Substitutions in an antibody Fv modelled against a CdiA domain

The target was a tRNA nuclease CdiA C-terminal domain-containing protein from an unclassified Microcoleus.

Target sequence, with residues cited unprefixed: MYSRTPDAEIDGEISEFKELTKSTKNIRYRLQEGISRAKNQGAAAVIIHINRDSYEFWKINDGIRKAFYSDERQLIQNIILVFNSEEVQQITREEWENGRRF

Starting Fv, with the heavy (H:) and light (L:) chains each numbered sequentially: VH: QVQLVQSGAEVKKPGASVKVSCKASGYTFTDHLINWVRQAPGQGLEWMGWIDPDDDDTNYAQKVQGRVTMTADTSTSTAYMDLRSLRSDDTAVYYCARGPTVKNLNSVSSGPVWGQGTTVTVSS VL: DIVMTQTPLSLSVTPGQPASISCKSSQSLLLINGKNQLYWYLQKPGQPPQLLIYEASNRFSGVPDRFSGSGSGTDFTLKISRVEAEDVGIYYCMQGFDENSTFGQGTKVEIK

This is the structural model for those sequences.
Amino acid sequence: MYSRTPDAEIDGEISEFKELTKSTKNIRYRLQEGISRAKNQGAAAVIIHINRDSYEFWKINDGIRKAFYSDERQLIQNIILVFNSEEVQQITREEWENGRRF
Amino acid sequence: QVQLVQSGAEVKKPGASVKVSCKASGYTFTDHLINWVRQAPGQGLEWMGWIDPDDDDTNYAQKVQGRVTMTADTSTSTAYMDLRSLRSDDTAVYYCARGPTVKNLNSVSSGPVWGQGTTVTVSS
Amino acid sequence: DIVMTQTPLSLSVTPGQPASISCKSSQSLLLINGKNQLYWYLQKPGQPPQLLIYEASNRFSGVPDRFSGSGSGTDFTLKISRVEAEDVGIYYCMQGFDENSTFGQGTKVEIK
Repeated sequence: MYSRTPDAEIDGEISEFKELTKSTKNIRYRLQEGISRAKNQGAAAVIIHINRDSYEFWKINDGIRKAFYSDERQLIQNIILVFNSEEVQQITREEWENGRRF
Repeated sequence: QVQLVQSGAEVKKPGASVKVSCKASGYTFTDHLINWVRQAPGQGLEWMGWIDPDDDDTNYAQKVQGRVTMTADTSTSTAYMDLRSLRSDDTAVYYCARGPTVKNLNSVSSGPVWGQGTTVTVSS
Repeated sequence: DIVMTQTPLSLSVTPGQPASISCKSSQSLLLINGKNQLYWYLQKPGQPPQLLIYEASNRFSGVPDRFSGSGSGTDFTLKISRVEAEDVGIYYCMQGFDENSTFGQGTKVEIK
């Protein structure tokens, strides 16, 4: 488990960390469940460490889509991906609803 | 060095099933999806679905949903496509294909690899 | 499903002349990272497809520089600056944006 980023980094909202490793199975389900749990814990942003070399963006997007589908009140407003290269990508809920994807 | 080798041609009658194999070598089998793509005579490429050998997750094209099962055997590095209730319009060459990872697309070793194709003929 | 529409469906080209193929998608293929999930394949007679262009404009390793891709969002173009006999075959665009990969109808390129 990584140390979380400082609180209030994004809009003053609580952020939750989740991690995908090489041993993580069913990435789509894990992302969906992880984001939904972060929502239920009061987070408005979810930071996901992609700690694996093998991944597909469309699987990541599918997990997010499923989590957003069940988030009818749009409580999760940001998804942040952190890669092993230290590259960071972010999508806002507004960008997502306008058709943007990772 | 990366290679996908498919099973041989099949002749089937309507209503039967066919199971095409796709043996992978030269890479870590569980690191990549295996796609199945078919091509009817004189027609274009039609994506059928993929399987992720890492966790057996699958996704099927709507046109074949309910008739197809894709599986993977990690102990033999082999993917399978089982198509049931065959019709004459299922006559096609069936390809398996490894897609590139999101990264390193410029590398030949990380780029897409296609099997040689398996001709399946469905006739009475 | 994302619909991919190619035009023309057939080209007959004098050797050495240019060729241009259009591919249009029913929705944007542009990711937040600025990369279009659009790929061009060539299927030569009797062979499986081979990758020519990835992410709309990047030539895959070993592909001659007479092949170029351009476009963004929903409108994409493959150009062959001087068609050679070995370029005969069917060209497909393919989207990799979502989990349901889809191909265009194909463009058959022949030498006249």

Binding was never measured, and every structure and effect described here came from computational prediction.

1. The first design put serine in place of H:Asp55, a CDR-H2 residue that lay against Asn26 and hydrogen-bonded to its backbone. The substitution was predicted to weaken binding severely, and the starting Fv remained the template. No reliable pose emerged. Serine is shorter and uncharged, so it probably could not reproduce the way aspartate held this target loop.

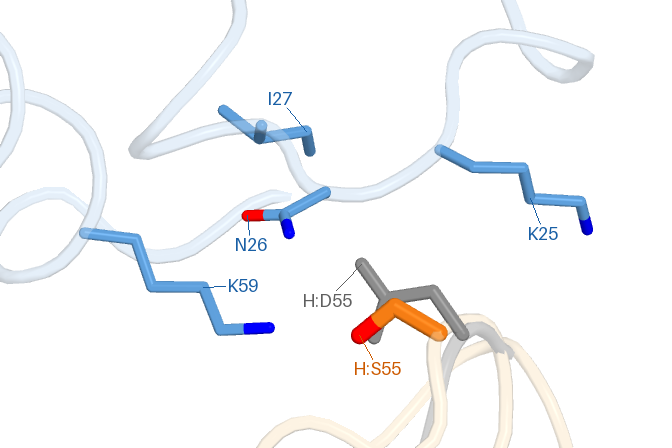
Serine in place of H:Asp55, overlaid on the template's pose near Lys25, Asn26, Ile27 and Lys59, with the old side chain gray, the new one orange and target residues blue. Here and below, any dashes link polar atoms that lie close in one sampled model; the description keeps to bonds found in a majority of the models.

2. Next came isoleucine in place of L:Leu31, in CDR-L1, where the leucine rested on the target's last residues, Arg101 and Phe102. This was computed to be highly unfavorable, and the model could not place the Fv with confidence. Isoleucine is just as hydrophobic, but it branches next to the backbone, and that shape may have fitted poorly here.

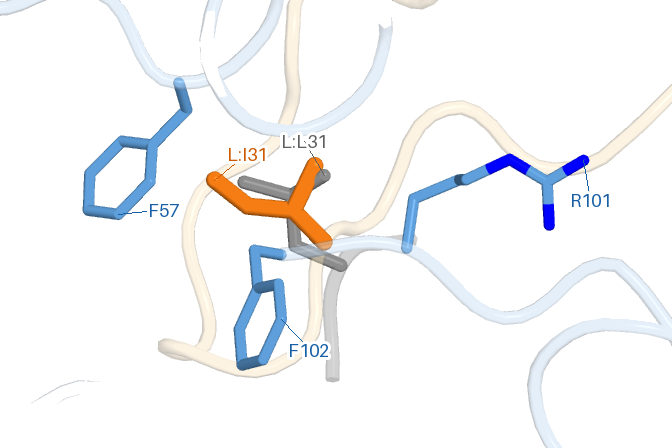
Isoleucine in place of L:Leu31, with Phe57, Arg101 and Phe102.

3. In CDR-L3, methionine went in place of L:Asp98, which only grazed Trp58. The prediction was deleterious, and the design was set aside. The complex had no dependable pose. So faint an original contact did not explain the loss, though the aspartate might have helped shape its own loop.

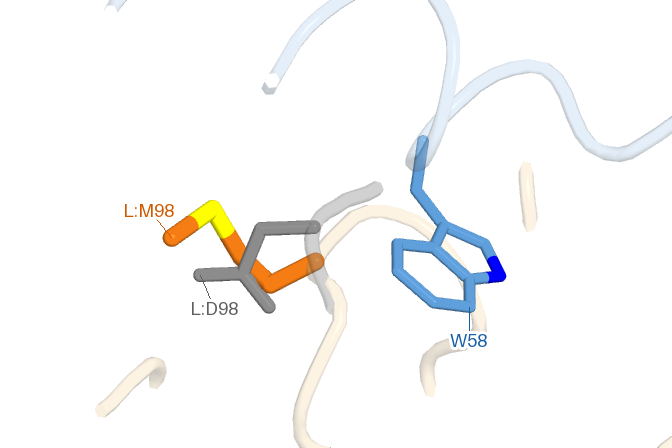
Methionine in place of L:Asp98, with Trp58.

4. This design had methionine in place of H:Val102, a CDR-H3 residue that sat against Tyr55, Glu56 and Phe57. It was predicted to strengthen binding and became the template. The methionine itself made no lasting contact with the target. Elsewhere, H:Asp57 gained a salt bridge to Lys59, H:Lys103 settled against Ser54 and H:Asn106 hydrogen-bonded to the backbone of Arg52, while H:Asp31 lost its packing on Ser54. The benefit therefore seemed indirect, perhaps a reseating of the heavy-chain loops.

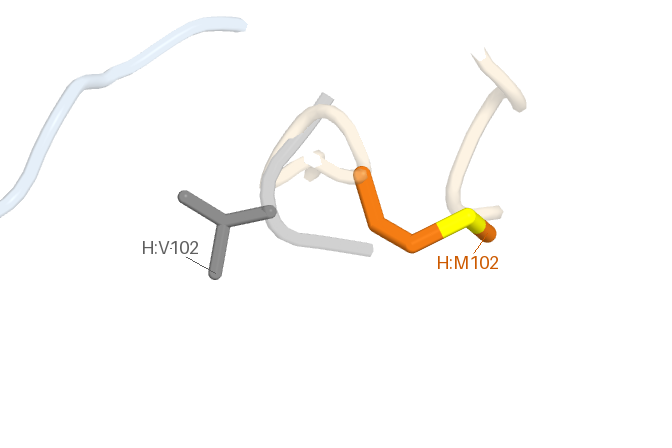
Methionine in place of H:Val102, with the earlier binder overlaid on the new pose and no target residue near enough to draw.

5. Back in CDR-L3, leucine was tried in place of L:Glu99, which leaned on Trp58. The substitution was computed to be favorable, and it joined H:Met102 in the template. Leucine kept Trp58 and also reached Arg28 and Asp62, although H:Asn104 left Tyr55 and the H:Asn106 bond to Arg52 disappeared. A nonpolar side chain probably suited the indole ring better, and it removed a negative charge from the neighborhood of Asp62.

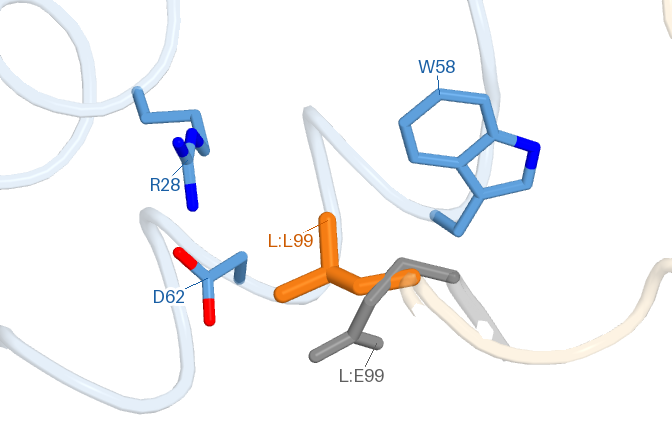
Leucine in place of L:Glu99, with Arg28, Trp58 and Asp62.

6. Two substitutions came together: serine in place of H:Asp31, whose backbone in CDR-H1 hydrogen-bonded to Ser54, and serine in place of L:Asp98, at the edge of Trp58. The pair was predicted to be strongly deleterious. Neither serine stayed in touch with the target. Because a backbone bond does not directly need the side chain, its loss suggested that the loop had shifted, but the blame could not be assigned to either substitution.

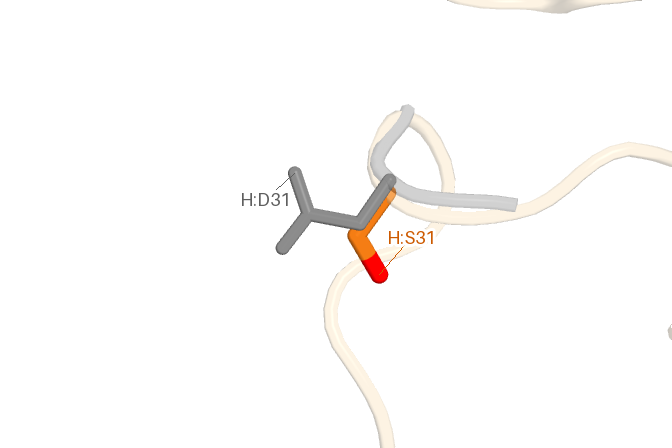
Serine in place of H:Asp31, with the earlier binder overlaid on the new pose and no target residue near enough to draw.

7. Histidine was then put in place of H:Trp50, in CDR-H2, whose broad ring covered Arg28, Trp58 and Lys59. Predicted binding weakened, so the tryptophan stayed. Histidine held on to Trp58 alone. H:Asp52 gained packing on Lys59, and H:Asn59 hydrogen-bonded to Arg28 and touched Trp58, but these additions apparently could not replace a large aromatic surface spanning the target's helical residues.

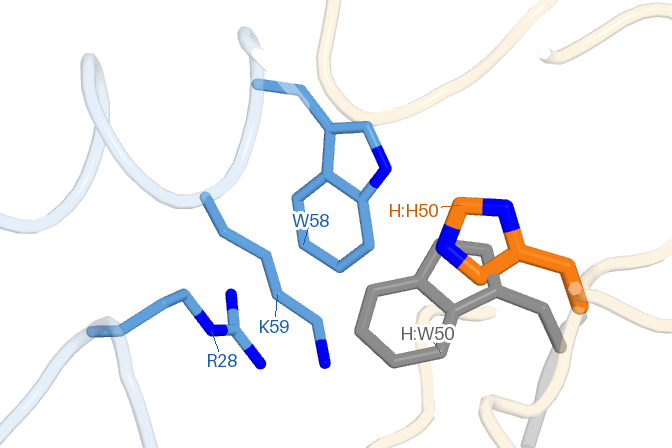
Histidine in place of H:Trp50, with Arg28, Trp58 and Lys59.

8. This design combined asparagine in place of H:Asp57, which formed salt bridges from CDR-H2 to Arg28 and Lys59, with isoleucine in place of L:Leu31, which now touched Phe57 as well as Arg101 and Phe102. The result was computed to be very unfavorable, with no trustworthy pose. Asparagine lacks the charge those bridges need. However, the isoleucine had done comparable damage alone in design 2, so the cost of the asparagine remained unknown.

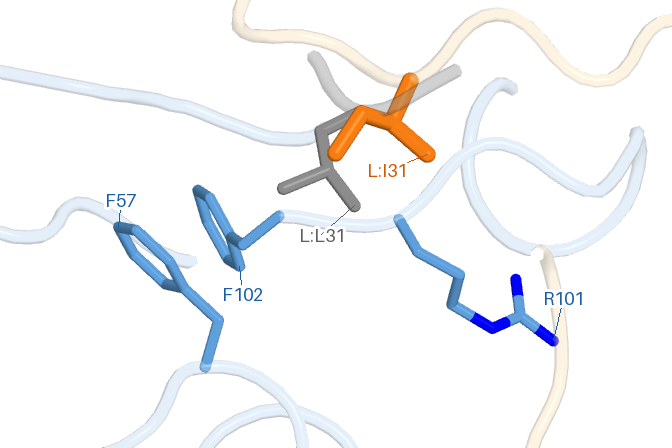
Isoleucine in place of L:Leu31, with Phe57, Arg101 and Phe102.

9. In CDR-H3, aspartate went in place of H:Asn104, which had no persistent target contact in the template. The substitution was predicted to weaken binding sharply. Aspartate made no such contact either, and the only gain was H:Asp55 packing on Asn26. The contacts did not account for the result. One possibility was that a negative charge was unwelcome in a loop facing the stretch that carries Asp53 and Glu56.

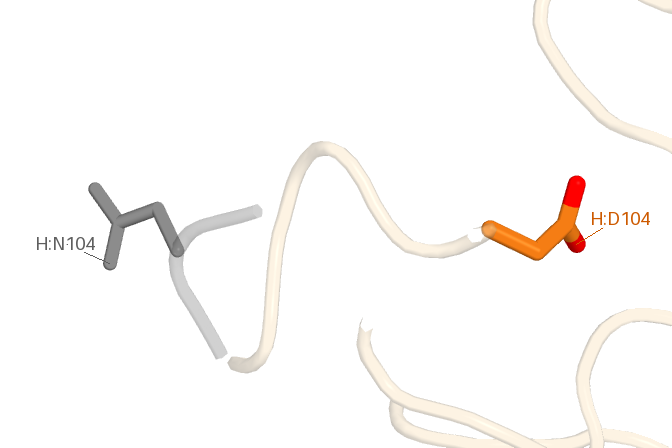
Aspartate in place of H:Asn104, with the earlier binder overlaid on the new pose and no target residue near enough to draw.

10. Methionine was tried in place of L:Ile32, a CDR-L1 residue that nestled against Ile91, Arg100 and Arg101 and shared a backbone-to-backbone hydrogen bond with Arg101. The predicted effect was strongly deleterious. Yet methionine kept all of this and added Gln90 and Phe102, while H:Asp55 gained packing on Asn26. The contacts gave no reason for the loss, although a flexible chain may have fitted less firmly than the compact isoleucine.

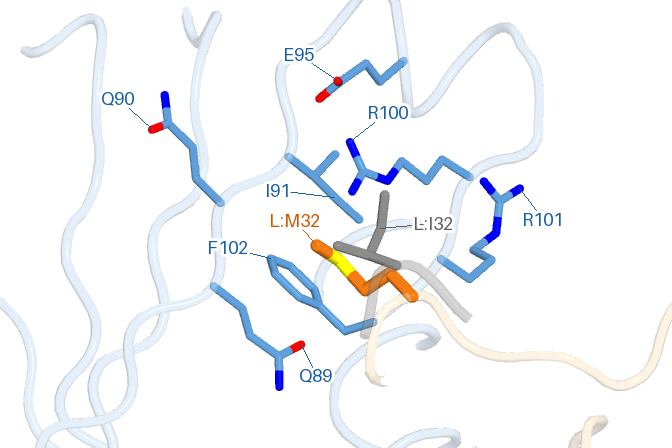
Methionine in place of L:Ile32, with Gln89, Gln90, Ile91, Glu95, Arg100, Arg101 and Phe102.

11. Both substitutions here fell in CDR-H2: glutamate in place of H:Asp52, a salt-bridge partner of Lys59, and serine in place of H:Asp55, which touched Lys25 and bonded to the Asn26 backbone. Together they were computed to be highly unfavorable, and the pose became uncertain. The serine might have been enough to cause this, as in design 1, so little could be concluded about the longer acid at H:52.

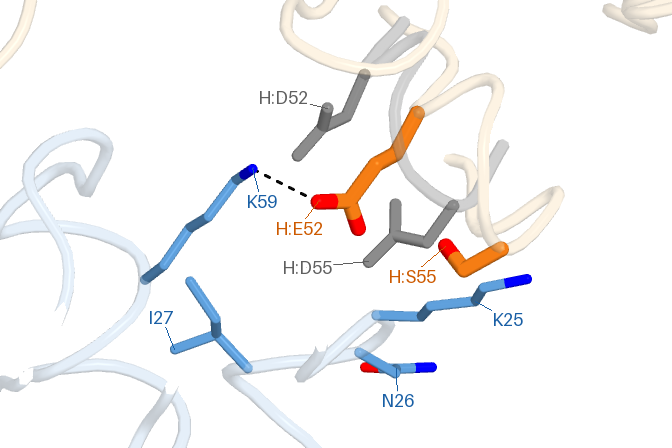
Glutamate in place of H:Asp52 and serine in place of H:Asp55, with Lys25, Asn26, Ile27 and Lys59.

12. The next design had leucine in place of L:Phe97, the CDR-L3 residue that lay against Arg101. It was predicted to weaken binding and was not kept. Leucine lost Arg101 and merely brushed Trp58. An aromatic ring offers arginine a flat face and a possible cation–π interaction, which probably explained why hydrophobicity alone was not enough.

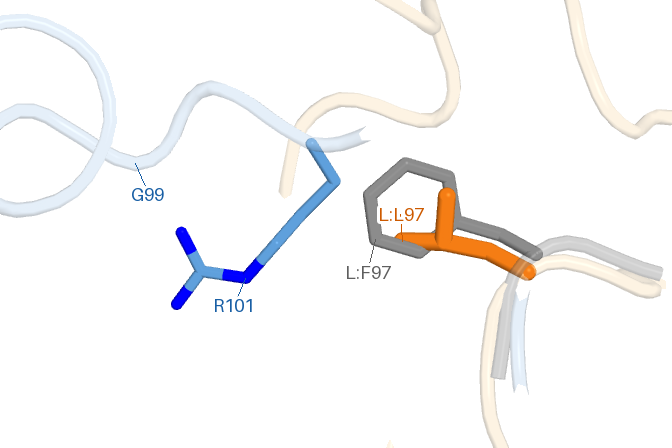
Leucine in place of L:Phe97, with Gly99 and Arg101.

13. Glycine went in place of H:Asp57, the partner of Arg28 and Lys59, with nothing else altered. This substitution was predicted to be severely deleterious, and no convincing pose was found. The loss of the salt bridges was the likely cause, although glycine could also have loosened CDR-H2.

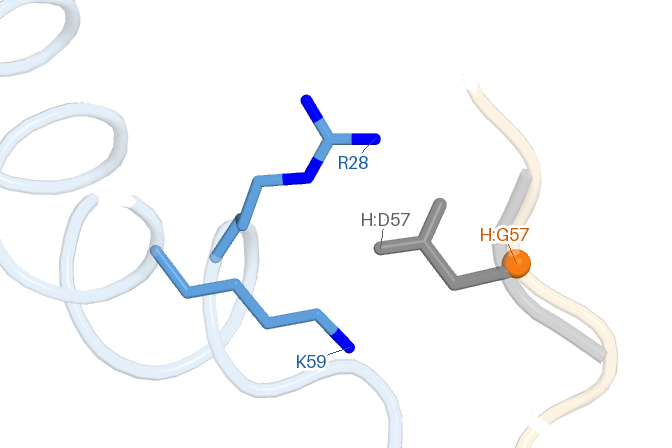
Glycine in place of H:Asp57, overlaid on the template's pose near Arg28 and Lys59.

14. Tyrosine was then tried in place of H:Asp55, beside Lys25 and the Asn26 backbone. The computed effect was very unfavorable, and the Fv again lacked a settled position. Since both a small and a large neutral residue had fared badly, the site appeared to prefer a short carboxylate, able to accept a backbone hydrogen bond next to a lysine.

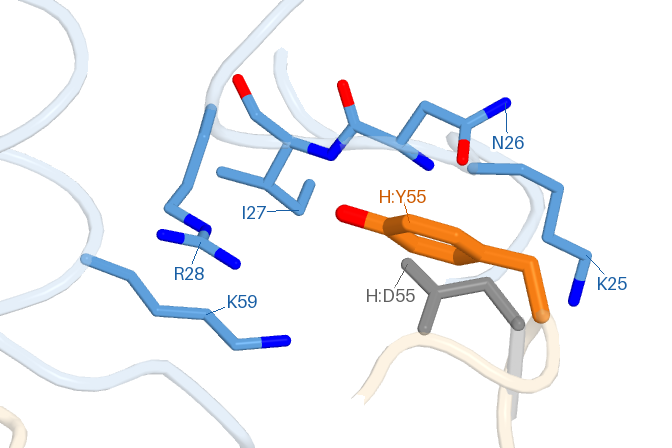
Tyrosine in place of H:Asp55, overlaid on the template's pose near Lys25, Asn26, Ile27, Arg28 and Lys59.

15. Serine in place of H:Asp55, at Lys25 and Asn26, was now paired with valine in place of L:Ile32, at Ile91, Arg100 and Arg101. The design was predicted to weaken binding, and the template stood. Serine touched and hydrogen-bonded to Asn26, while valine kept the isoleucine's contacts and added Gln89 and Phe102. However, H:Asp31 lost its bond to Ser54, and both H:Trp50 and H:Asp57 let go of Lys59, suggesting a looser heavy-chain grip. The loss was milder than in the other designs with this serine, but valine was never tested alone.

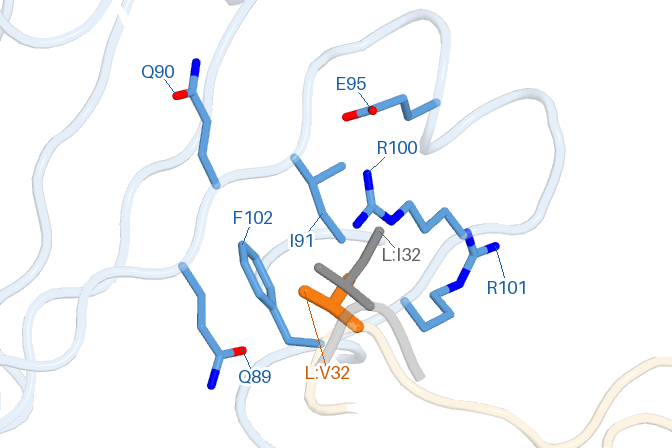
Valine in place of L:Ile32, with Gln89, Gln90, Ile91, Glu95, Arg100, Arg101 and Phe102.

16. Methionine went in place of L:Leu31, which touched Phe57, Arg101 and Phe102. The substitution was predicted to be neutral, and leucine was retained. Methionine gave up Arg101 but kept both phenylalanines, and L:Ile32 gained Phe102. Like leucine and unlike isoleucine, methionine has no branch next to the backbone, which may be why it was tolerated.

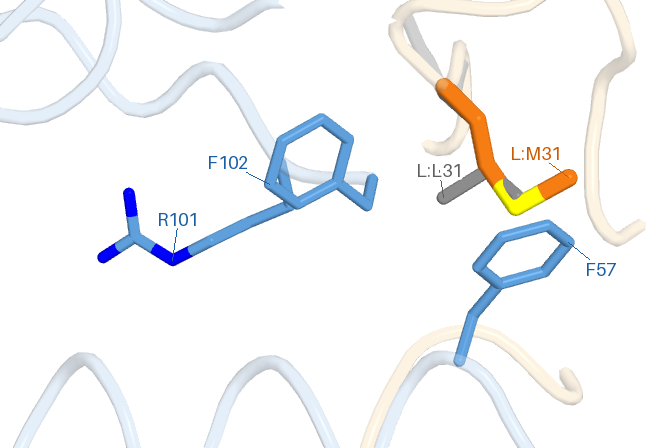
Methionine in place of L:Leu31, with Phe57, Arg101 and Phe102.

17. This design put aspartate in place of H:Leu33, which rested on Glu56 and Trp58 from CDR-H1, and isoleucine in place of L:Leu99, which touched Arg28, Trp58 and Asp62. The pair was predicted to be beneficial and was carried into the template. Isoleucine preserved the leucine's contacts. Aspartate formed a salt bridge with Lys59, despite sitting close to the like charge of Glu56. H:Leu105 gained Ser54 and L:Ile32 gained Phe102, while the H:Asp31 bond to Ser54 and the H:Asp57 bridge to Lys59 were lost. The new charge pairing may have helped, but neither substitution could be credited separately.

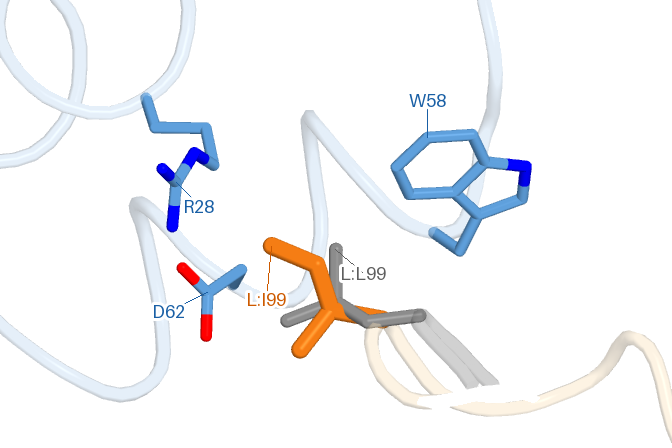
Isoleucine in place of L:Leu99, with Arg28, Trp58 and Asp62.

18. Arginine was tried in place of H:Lys103, a CDR-H3 residue that hydrogen-bonded to Ser54 and formed a salt bridge with Glu56. It was computed to be unfavorable, so lysine stayed. Arginine only skimmed Asp53 and Tyr55, and H:Leu105 left Ser54, although H:Asp31 recovered its backbone bond there. The charge was unchanged, so the bulkier guanidinium group probably could not take up the lysine's position.

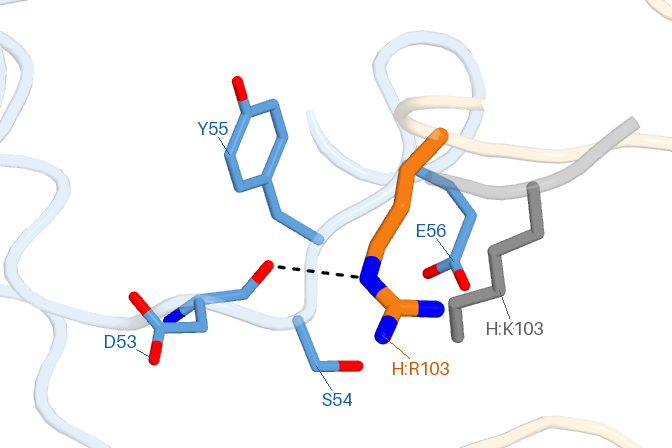
Arginine in place of H:Lys103, with Asp53, Ser54, Tyr55 and Glu56.

Design 17 was the best overall, with aspartate in place of H:Leu33, methionine in place of H:Val102 and isoleucine in place of L:Glu99. It was predicted to bind far better than the starting Fv, with moderate confidence in the modelled interface.

Final sequence: VH: QVQLVQSGAEVKKPGASVKVSCKASGYTFTDHDINWVRQAPGQGLEWMGWIDPDDDDTNYAQKVQGRVTMTADTSTSTAYMDLRSLRSDDTAVYYCARGPTMKNLNSVSSGPVWGQGTTVTVSS VL: DIVMTQTPLSLSVTPGQPASISCKSSQSLLLINGKNQLYWYLQKPGQPPQLLIYEASNRFSGVPDRFSGSGSGTDFTLKISRVEAEDVGIYYCMQGFDINSTFGQGTKVEIK

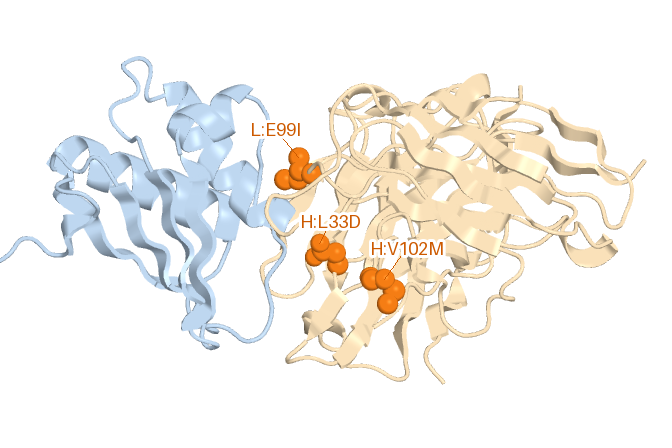
The whole final complex, with the target pale blue, the binder pale orange and the side chains that differ from the start as orange spheres.

Against this target, the predictions favored short acidic side chains facing Lys25, Asn26, Arg28 and Lys59. H:Asp55 and H:Asp57 had the most direct support, while aspartates at H:33, H:52 and H:54 made salt bridges that were never tested in isolation. Around Trp58, they favored a large aromatic at H:50 and a branched aliphatic residue at L:99. Ser54 and Glu56 were better served by lysine than by arginine at H:103, and methionine at H:102 seemed to help indirectly. At the target's C-terminal end, the preferred residues were leucine or methionine at L:31, isoleucine at L:32 with its backbone bond to Arg101, and phenylalanine at L:97.

The predictions argued against removing the acids at H:55 and H:57, shrinking the aromatics, or using isoleucine at L:31, methionine at L:32 or L:98, or aspartate at H:104. Neither a conservative substitution nor a wider set of contacts guaranteed a better predicted result.